# Side-chain replacements in a minibinder against a GHMP kinase domain protein

The target is a GHMP kinase C-terminal domain-containing protein from Actinomycetes.

Target sequence: MPFDPEASGITLLLIDSRAPHRHATGEYAQRRASCERAAAVLQVSSLRDVDDLSALAAIGDPLDARRARHVLTENQRVLDFTAALAVSDFAEAGRLLTASHASMRDDFDITTEHLDLIADTAVRSGALGARMTGGGFGGCVIALVPDGRVGDVEQAVRRMVRDAGYEQPLVSRTHAAAGAGPG

Starting binder sequence: DKFDNLVDRLRETYPDRRTRREVLIIILFFLGKPADSYEEDYEALDNPNPSPEQRERFSRRLLRHV

Predicted complex (target, then binder):
């Protein structure tokens, strides 16, 4: 068996908020426009070409600077996540998931209070990390959870979403590495 | 640019073909990409000399772009 988080005592937990899915076309257009303005200020064709975060200081519009910070740091987090998986450092992989969620919430503003509650509750109750996945403005949270904490996380999430008045989630365990490849 | 050769960096990080495909699945899963859409990503990752188009498409799949 190649790479297998389950063999390391880690469960990939998918938490479907069951919130209505609505496209936020205007919101995404605004995010794209912020990134394009930031790239123009930095004299690059794409923010992915920016070499380090110190360049952000040149962006005068604080909203555009936050959107750009998300793009730059999120792209670096992909590289860091790959490196963490290479050495089975699931604590670091979890930290990176949580940092990605915080960045989507605070710098790119594409999460919801509902998804934020789920992700935060998962981490507080034992997940190594959690983040929104999918298109944003509704959807799912993915959590990286030690096997012995899965019950605690599920129970805490169900309780917190109920107390907040949200629908109960659909919670499933996934084995993306093995289960995604039926061949 | 540190992302220009992302596909090559992943191939070097995971020299075992089976392992790198499984790692790619996990990354794409966490990024929320549809499960039925990974074949072109595999083709690019398994090709030691991907075309410029394959390189760009692969990077766009993994990175937040604009």
């Amino acid at each position: 068996m190649p790479f297998d988080p389950e063999a390391s005592g880690i469960t990939l937990l998918l938490i479907d908020s069951r919130a209505p899915h609505r496209h936020a076309t205007g919101e995404y257009a605004q995010r794209r426009a912020s990134c394009e303005r930031a790239a123009a200020v930095l004299q690059v064709s794409s923010l992915r070409d920016v070499d380090d975060l110190s360049a952000l200081a040149a962006i005068g519009d604080p909203l555009d600077a936050r959107r750009a910070r998300h793009v730059l740091t999120e792209n670096q987090r992909v590289l860091d996540f790959t490196a963490a998986l290479a050495v089975s450092d699931f604590a670091e992989a979890g930290r990176l998931l949580t940092a990605s969620h915080a960045s989507m919430r605070d710098d790119f503003d594409i999460t919801t209070e509902h998804l934020d509650l789920i992700a935060d509750t998962a981490v507080r109750s034992g997940a190594l990390g959690a983040r929104m996945t999918g298109g944003g403005f509704g959807g799912c949270v993915i959590a990286l959870v030690p096997d012995g904490r899965v019950g605690d996380v599920e129970q805490a999430v169900r309780r917190m979403v109920r107390d907040a008045g949200y629908e109960q989630p659909l919670v499933s365990r996934t084995h993306a590495a093995a289960g995604a490849g039926p061949g | 640019d540190k992302f220009d050769n992302l596909v090559d960096r992943l191939r070097e990080t995971y020299p075992d073909r089976r392992t790198r495909r499984e790692v790619l699945i996990i990354i794409l899963f966490f990024l929320g990409k549809p499960a039925d859409s990974y074949e072109e990503d595999y083709e690019a990752l398994d090709n030691p000399n991907p075309s410029p188009e394959q390189r760009e498409r692969f990077s766009r799949r993994l990175l937040r772009h604009v």

All structures and effects of sequence changes described here come from computational prediction, not measurement.

## The binder's second helix and C-terminal end

What happens when the starting binder takes L to V at position 10 and E to R at position 22?

Result: Predicted binding is about the same, so the starting design remains the parent sequence. The shorter V10 loses most of leucine's contact with target T82, while binder I27 comes to rest on that residue. Position 22, previously only grazing the target, forms a salt bridge with target D4. These gains and losses may offset each other.

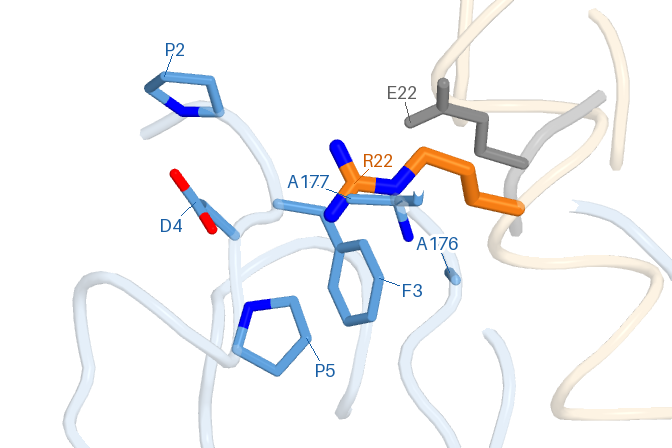
E to R at position 22 near target F3, D4 and A177, with the old side chain gray, the new one orange and target residues blue. Only one of the repeated predictions is pictured each time, with dashes for its possible hydrogen bonds; the text goes by what most predictions agree on, which may be fewer bonds.

How does the complex respond to F to V at position 30 together with R to D at position 64?

Result: The pair is predicted to stabilize the complex greatly, and this mutant becomes the parent sequence. In the second helix, V30 gives up target L12 and L97 but keeps target F81 and I142, plus the backbone hydrogen bonds to target R131 and T133. In the tail, R64 touched target H70, V71, E74 and F108 but lay near the positive target R131, whereas D64 has no lasting contact. Relief of crowding or of charge repulsion could explain the gain.

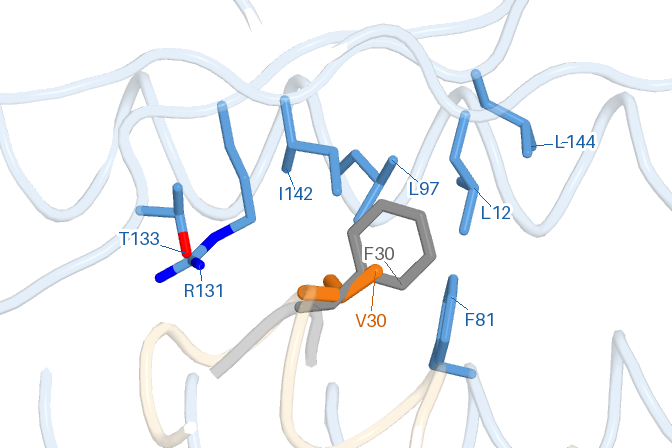
F to V at position 30, with target L12, F81, L97 and I142.

What follows from L to H at position 10 and I to S at position 25?

Result: Predicted binding is stronger, and both replacements are carried forward. H10 only brushes target T82, and S25 loses isoleucine's packing against target A176 and A177. These losses do not explain the improvement. New contacts elsewhere may contribute, as binder V23, V30 and H65 reach target F3, L97 and V71, respectively.

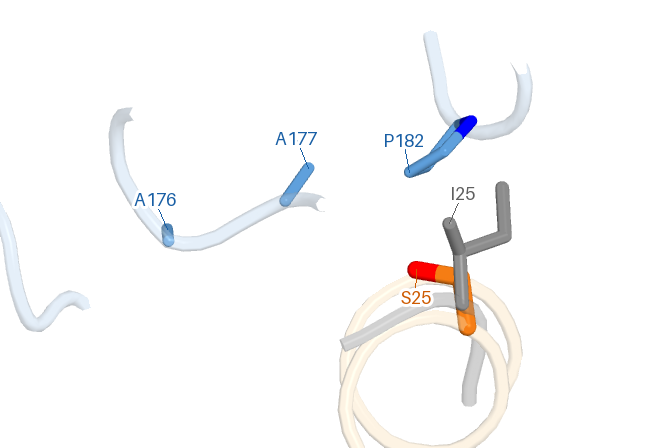
I to S at position 25, beside target A176, A177 and P182.

What is the effect of L to F at position 31 combined with L to F at position 63?

Result: The predicted effect is large and positive, making this mutant the parent sequence. Where L31 met only target V78, F31 lies against target E74, R77, V78, F81 and L97. F63, in the fourth helix, keeps target R48 and N75, adds target V78 and L79, and gains a backbone hydrogen bond to target N75. The rings plausibly cover this helical surface better than leucines do. The binder also shifts, and its K2 trades a hydrogen bond to target Q76 for one to the backbone of target R48 and a salt bridge with target D51.

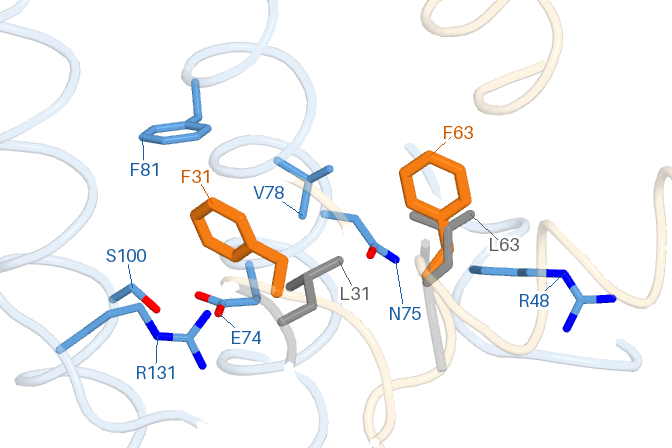
L to F at positions 31 and 63, with target R48, E74, N75, V78 and F81.

## Around target D51 and F81

How does a mutant with K to T at position 2 and V to Y at position 30 fare?

Result: Predicted binding is much weaker, and the parent sequence is kept. In the first helix, T2 loses lysine's salt bridge with target D51 and its hydrogen bonds to the backbone of target R48 and V50. Y30 reaches target F81, L97 and L144 but drops the backbone hydrogen bond to target T133. Either the missing lysine or the bulky ring could be responsible.

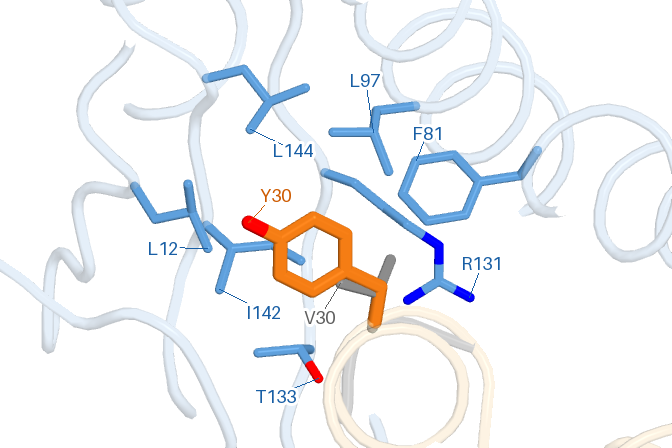
V to Y at position 30, among target F81, L97, T133, I142 and L144.

What if K to T at position 2 is paired with Y to F at position 14?

Result: This mutant is predicted to destabilize the complex greatly and is set aside. T2 again lacks the polar contacts of lysine. Without its hydroxyl, the loop residue at position 14 moves from target P2 to target F3 and A86. The shared replacement casts suspicion on T2, although neither mutant tests it alone.

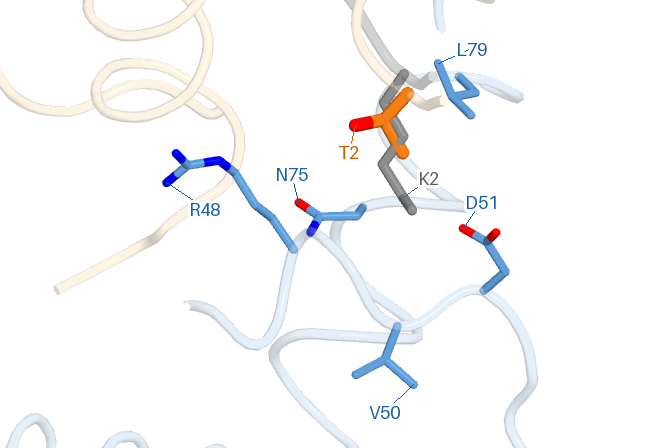
K to T at position 2, near target R48, V50 and D51.

What comes of F to A at position 31 and Y to F at position 38?

Result: The predicted effect is negative, so neither replacement is kept. Alanine's methyl group cannot span the surface that F31 covers, including target V78, F81 and L97. Binder Y38, in a loop, only skims target G181, and F38 has no persistent partner. Losing the ring at position 31 is therefore the likelier cause.

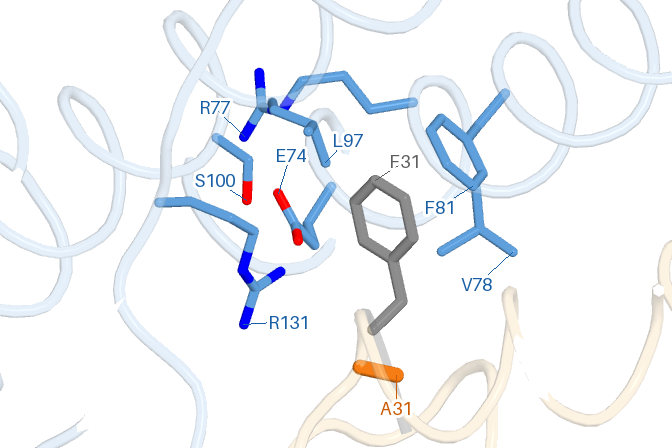
F to A at position 31, facing target E74, R77, V78, F81 and L97.

How do F to E at position 29 and D to A at position 64 affect the complex?

Result: Predicted binding is essentially unchanged, and the parent sequence stays. E29 loses the ring's packing against target L14, T133 and I142 but keeps the backbone hydrogen bond to target T133. In the current parent sequence, D64 bonds with target S46 and R48, while A64 instead touches target V71 and makes a backbone hydrogen bond to target N75. Neither original side chain appears essential, though opposing effects could cancel.

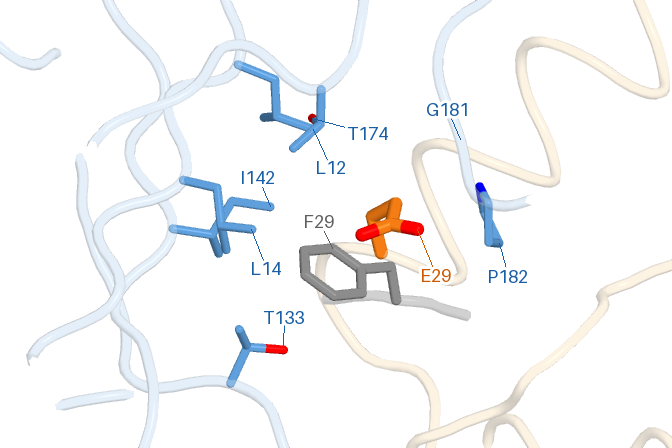
F to E at position 29, with target L14, T133 and I142.

What happens with I to G at position 27 and F to V at position 31?

Result: The predicted effect is strongly negative, and the mutant is dropped. In the parent sequence, I27 rests on target F81 and T82, next to the patch under binder F31. The mutant cannot be placed reliably on the target, so its contacts are unknown. Shrinking both side chains probably removes central hydrophobic packing, and glycine may also loosen the helix.

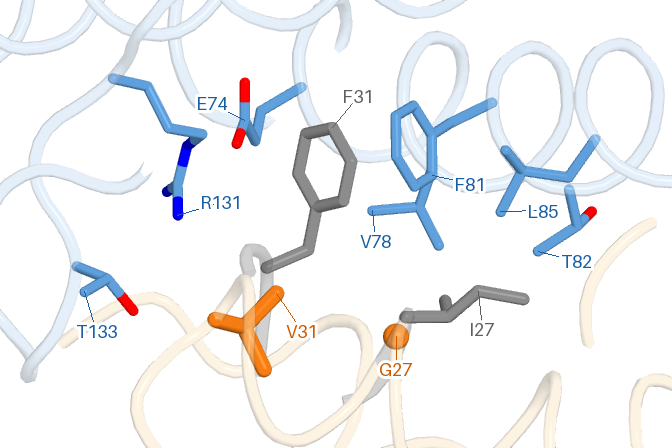
I to G at position 27 and F to V at position 31, with target V78, F81 and T82.

What about I to Y at position 27 with R to D at position 60?

Result: Predicted binding is far weaker, leaving the parent sequence in place. Y27 keeps target F81 and T82 and adds target L85, while D60 forms a salt bridge with target R48, which R60 hardly touched. However, binder K2 abandons target R48 and D51 for target Q76 and L79. One reading is that the new contacts nudge the binder out of a more favorable arrangement.

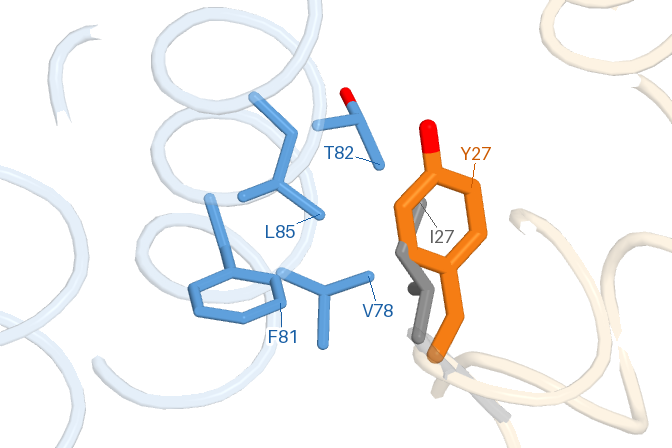
I to Y at position 27, beside target V78, F81, T82 and L85.

## The binder's loops and neighboring helix contacts

How does the binder fare with Y to H at position 14 and L to F at position 62?

Result: A large destabilization of the complex is predicted, and neither replacement is adopted. H14 loses tyrosine's contact with target P2 and only grazes target A86. L62 sits against target V78, but the larger F62 scarcely meets it. A rigid ring may fit this spot poorly, though the loss at position 14 could matter as well.

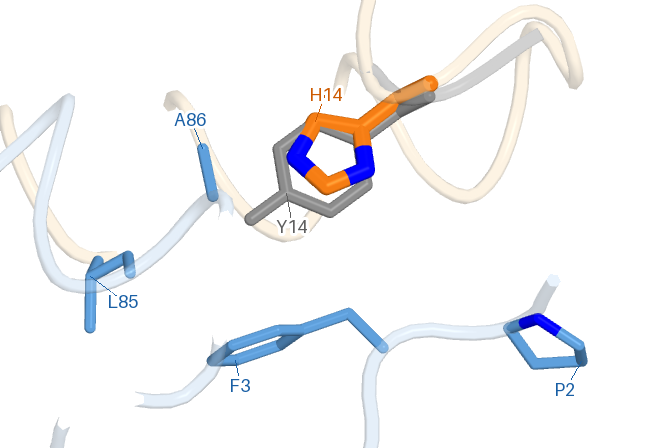
Y to H at position 14, near target P2, F3 and A86.

What does K to E at position 2 do alongside Y to F at position 14?

Result: Predicted binding is much weaker than for the parent sequence, which is retained. E2 touches target L79 but makes none of lysine's bonds to target R48, V50 and D51. Glutamate cannot donate those hydrogen bonds and carries the same charge as aspartate. F14 again moves to target F3 and A86, so its share of the loss remains unresolved.

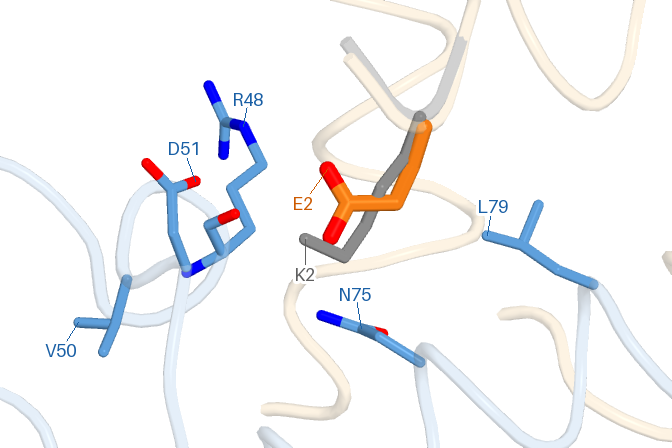
K to E at position 2, with target R48, V50, D51 and L79.

What is the outcome of P to N at position 34 and L to Y at position 62?

Result: The pair has a large negative predicted effect and is not carried forward. Binder P34 lies against the target loop at G134 and G135, which the more flexible, polar N34 hardly engages. Y62, like F62 before it, loses close contact with target V78. This fits a preference for leucine over a ring, although the lost proline may also be costly.

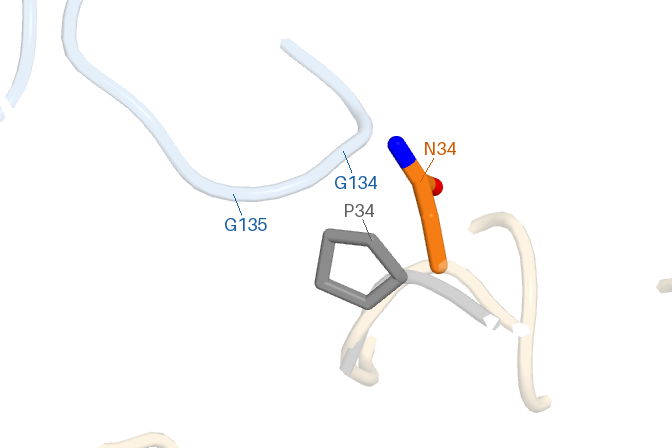
P to N at position 34, beside target G134 and G135.

How does a mutant with K to L at position 2 and V to L at position 23 compare?

Result: It is predicted to destabilize the complex, so the parent sequence stands. L2 lies against target R48, N75 and L79, but its side chain can form neither a salt bridge nor hydrogen bonds. L23 meets target L85 instead of valine's partners, target F3 and P5. Nonpolar contact seems a poor substitute for lysine's charged tip, though position 23 may share the cost.

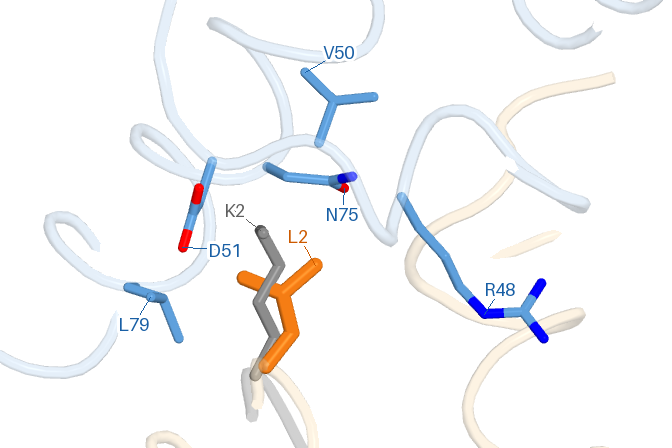
K to L at position 2, among target R48, D51, N75 and L79.

What follows from V to I at position 30 and H to Q at position 65?

Result: The predicted effect is neutral, and the parent sequence is unchanged. I30 keeps valine's backbone hydrogen bonds and adds contact with target F81 and L97, without evident benefit. Q65 reproduces histidine's packing against target V71 and E74 and its hydrogen bond to target N75. Both replacements are probably tolerated because they preserve these interactions.

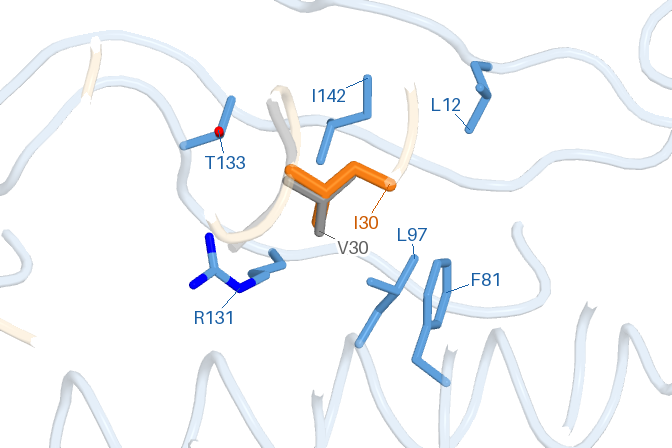
V to I at position 30, with target F81, L97, R131, T133 and I142.

## The whole interface

The best design overall is the fourth mutant, whose predicted binding is much stronger than that of the start. It carries L to H at position 10, I to S at position 25, F to V at position 30, L to F at positions 31 and 63, and R to D at position 64.

Its sequence: DKFDNLVDRHRETYPDRRTRREVLSIILFVFGKPADSYEEDYEALDNPNPSPEQRERFSRRLFDHV

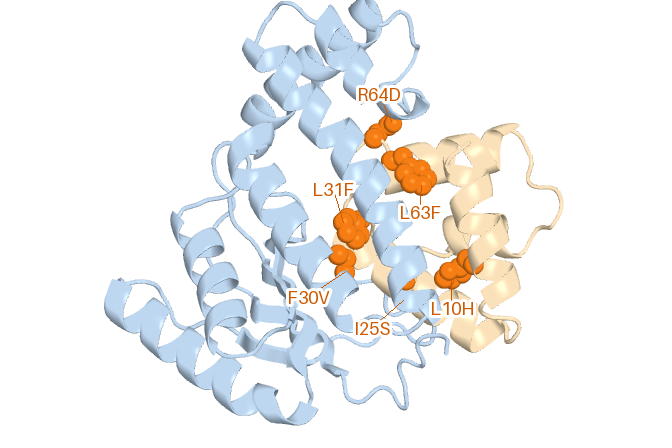
The whole final complex, with the target pale blue, the binder pale orange and side chains that differ from the start as orange spheres.

The predictions favor a binder that covers the target helix around V78 and F81 with aromatic rings at positions 31 and 63, flanked by aliphatic I27 and L62. They favor valine or isoleucine at binder position 30, with backbone hydrogen bonds to target R131 and T133, and lysine at position 2 to reach target D51 and the nearby backbone. Binder Y14 and P34 appear worth keeping, while positions 29, 64 and 65 tolerate some change.

The predictions argue against shrinking binder F31, removing K2, placing aromatic rings at positions 27, 30 or 62, or holding an arginine at position 64 near target R131. Because every mutant carries two replacements, these preferences for individual positions remain inferences.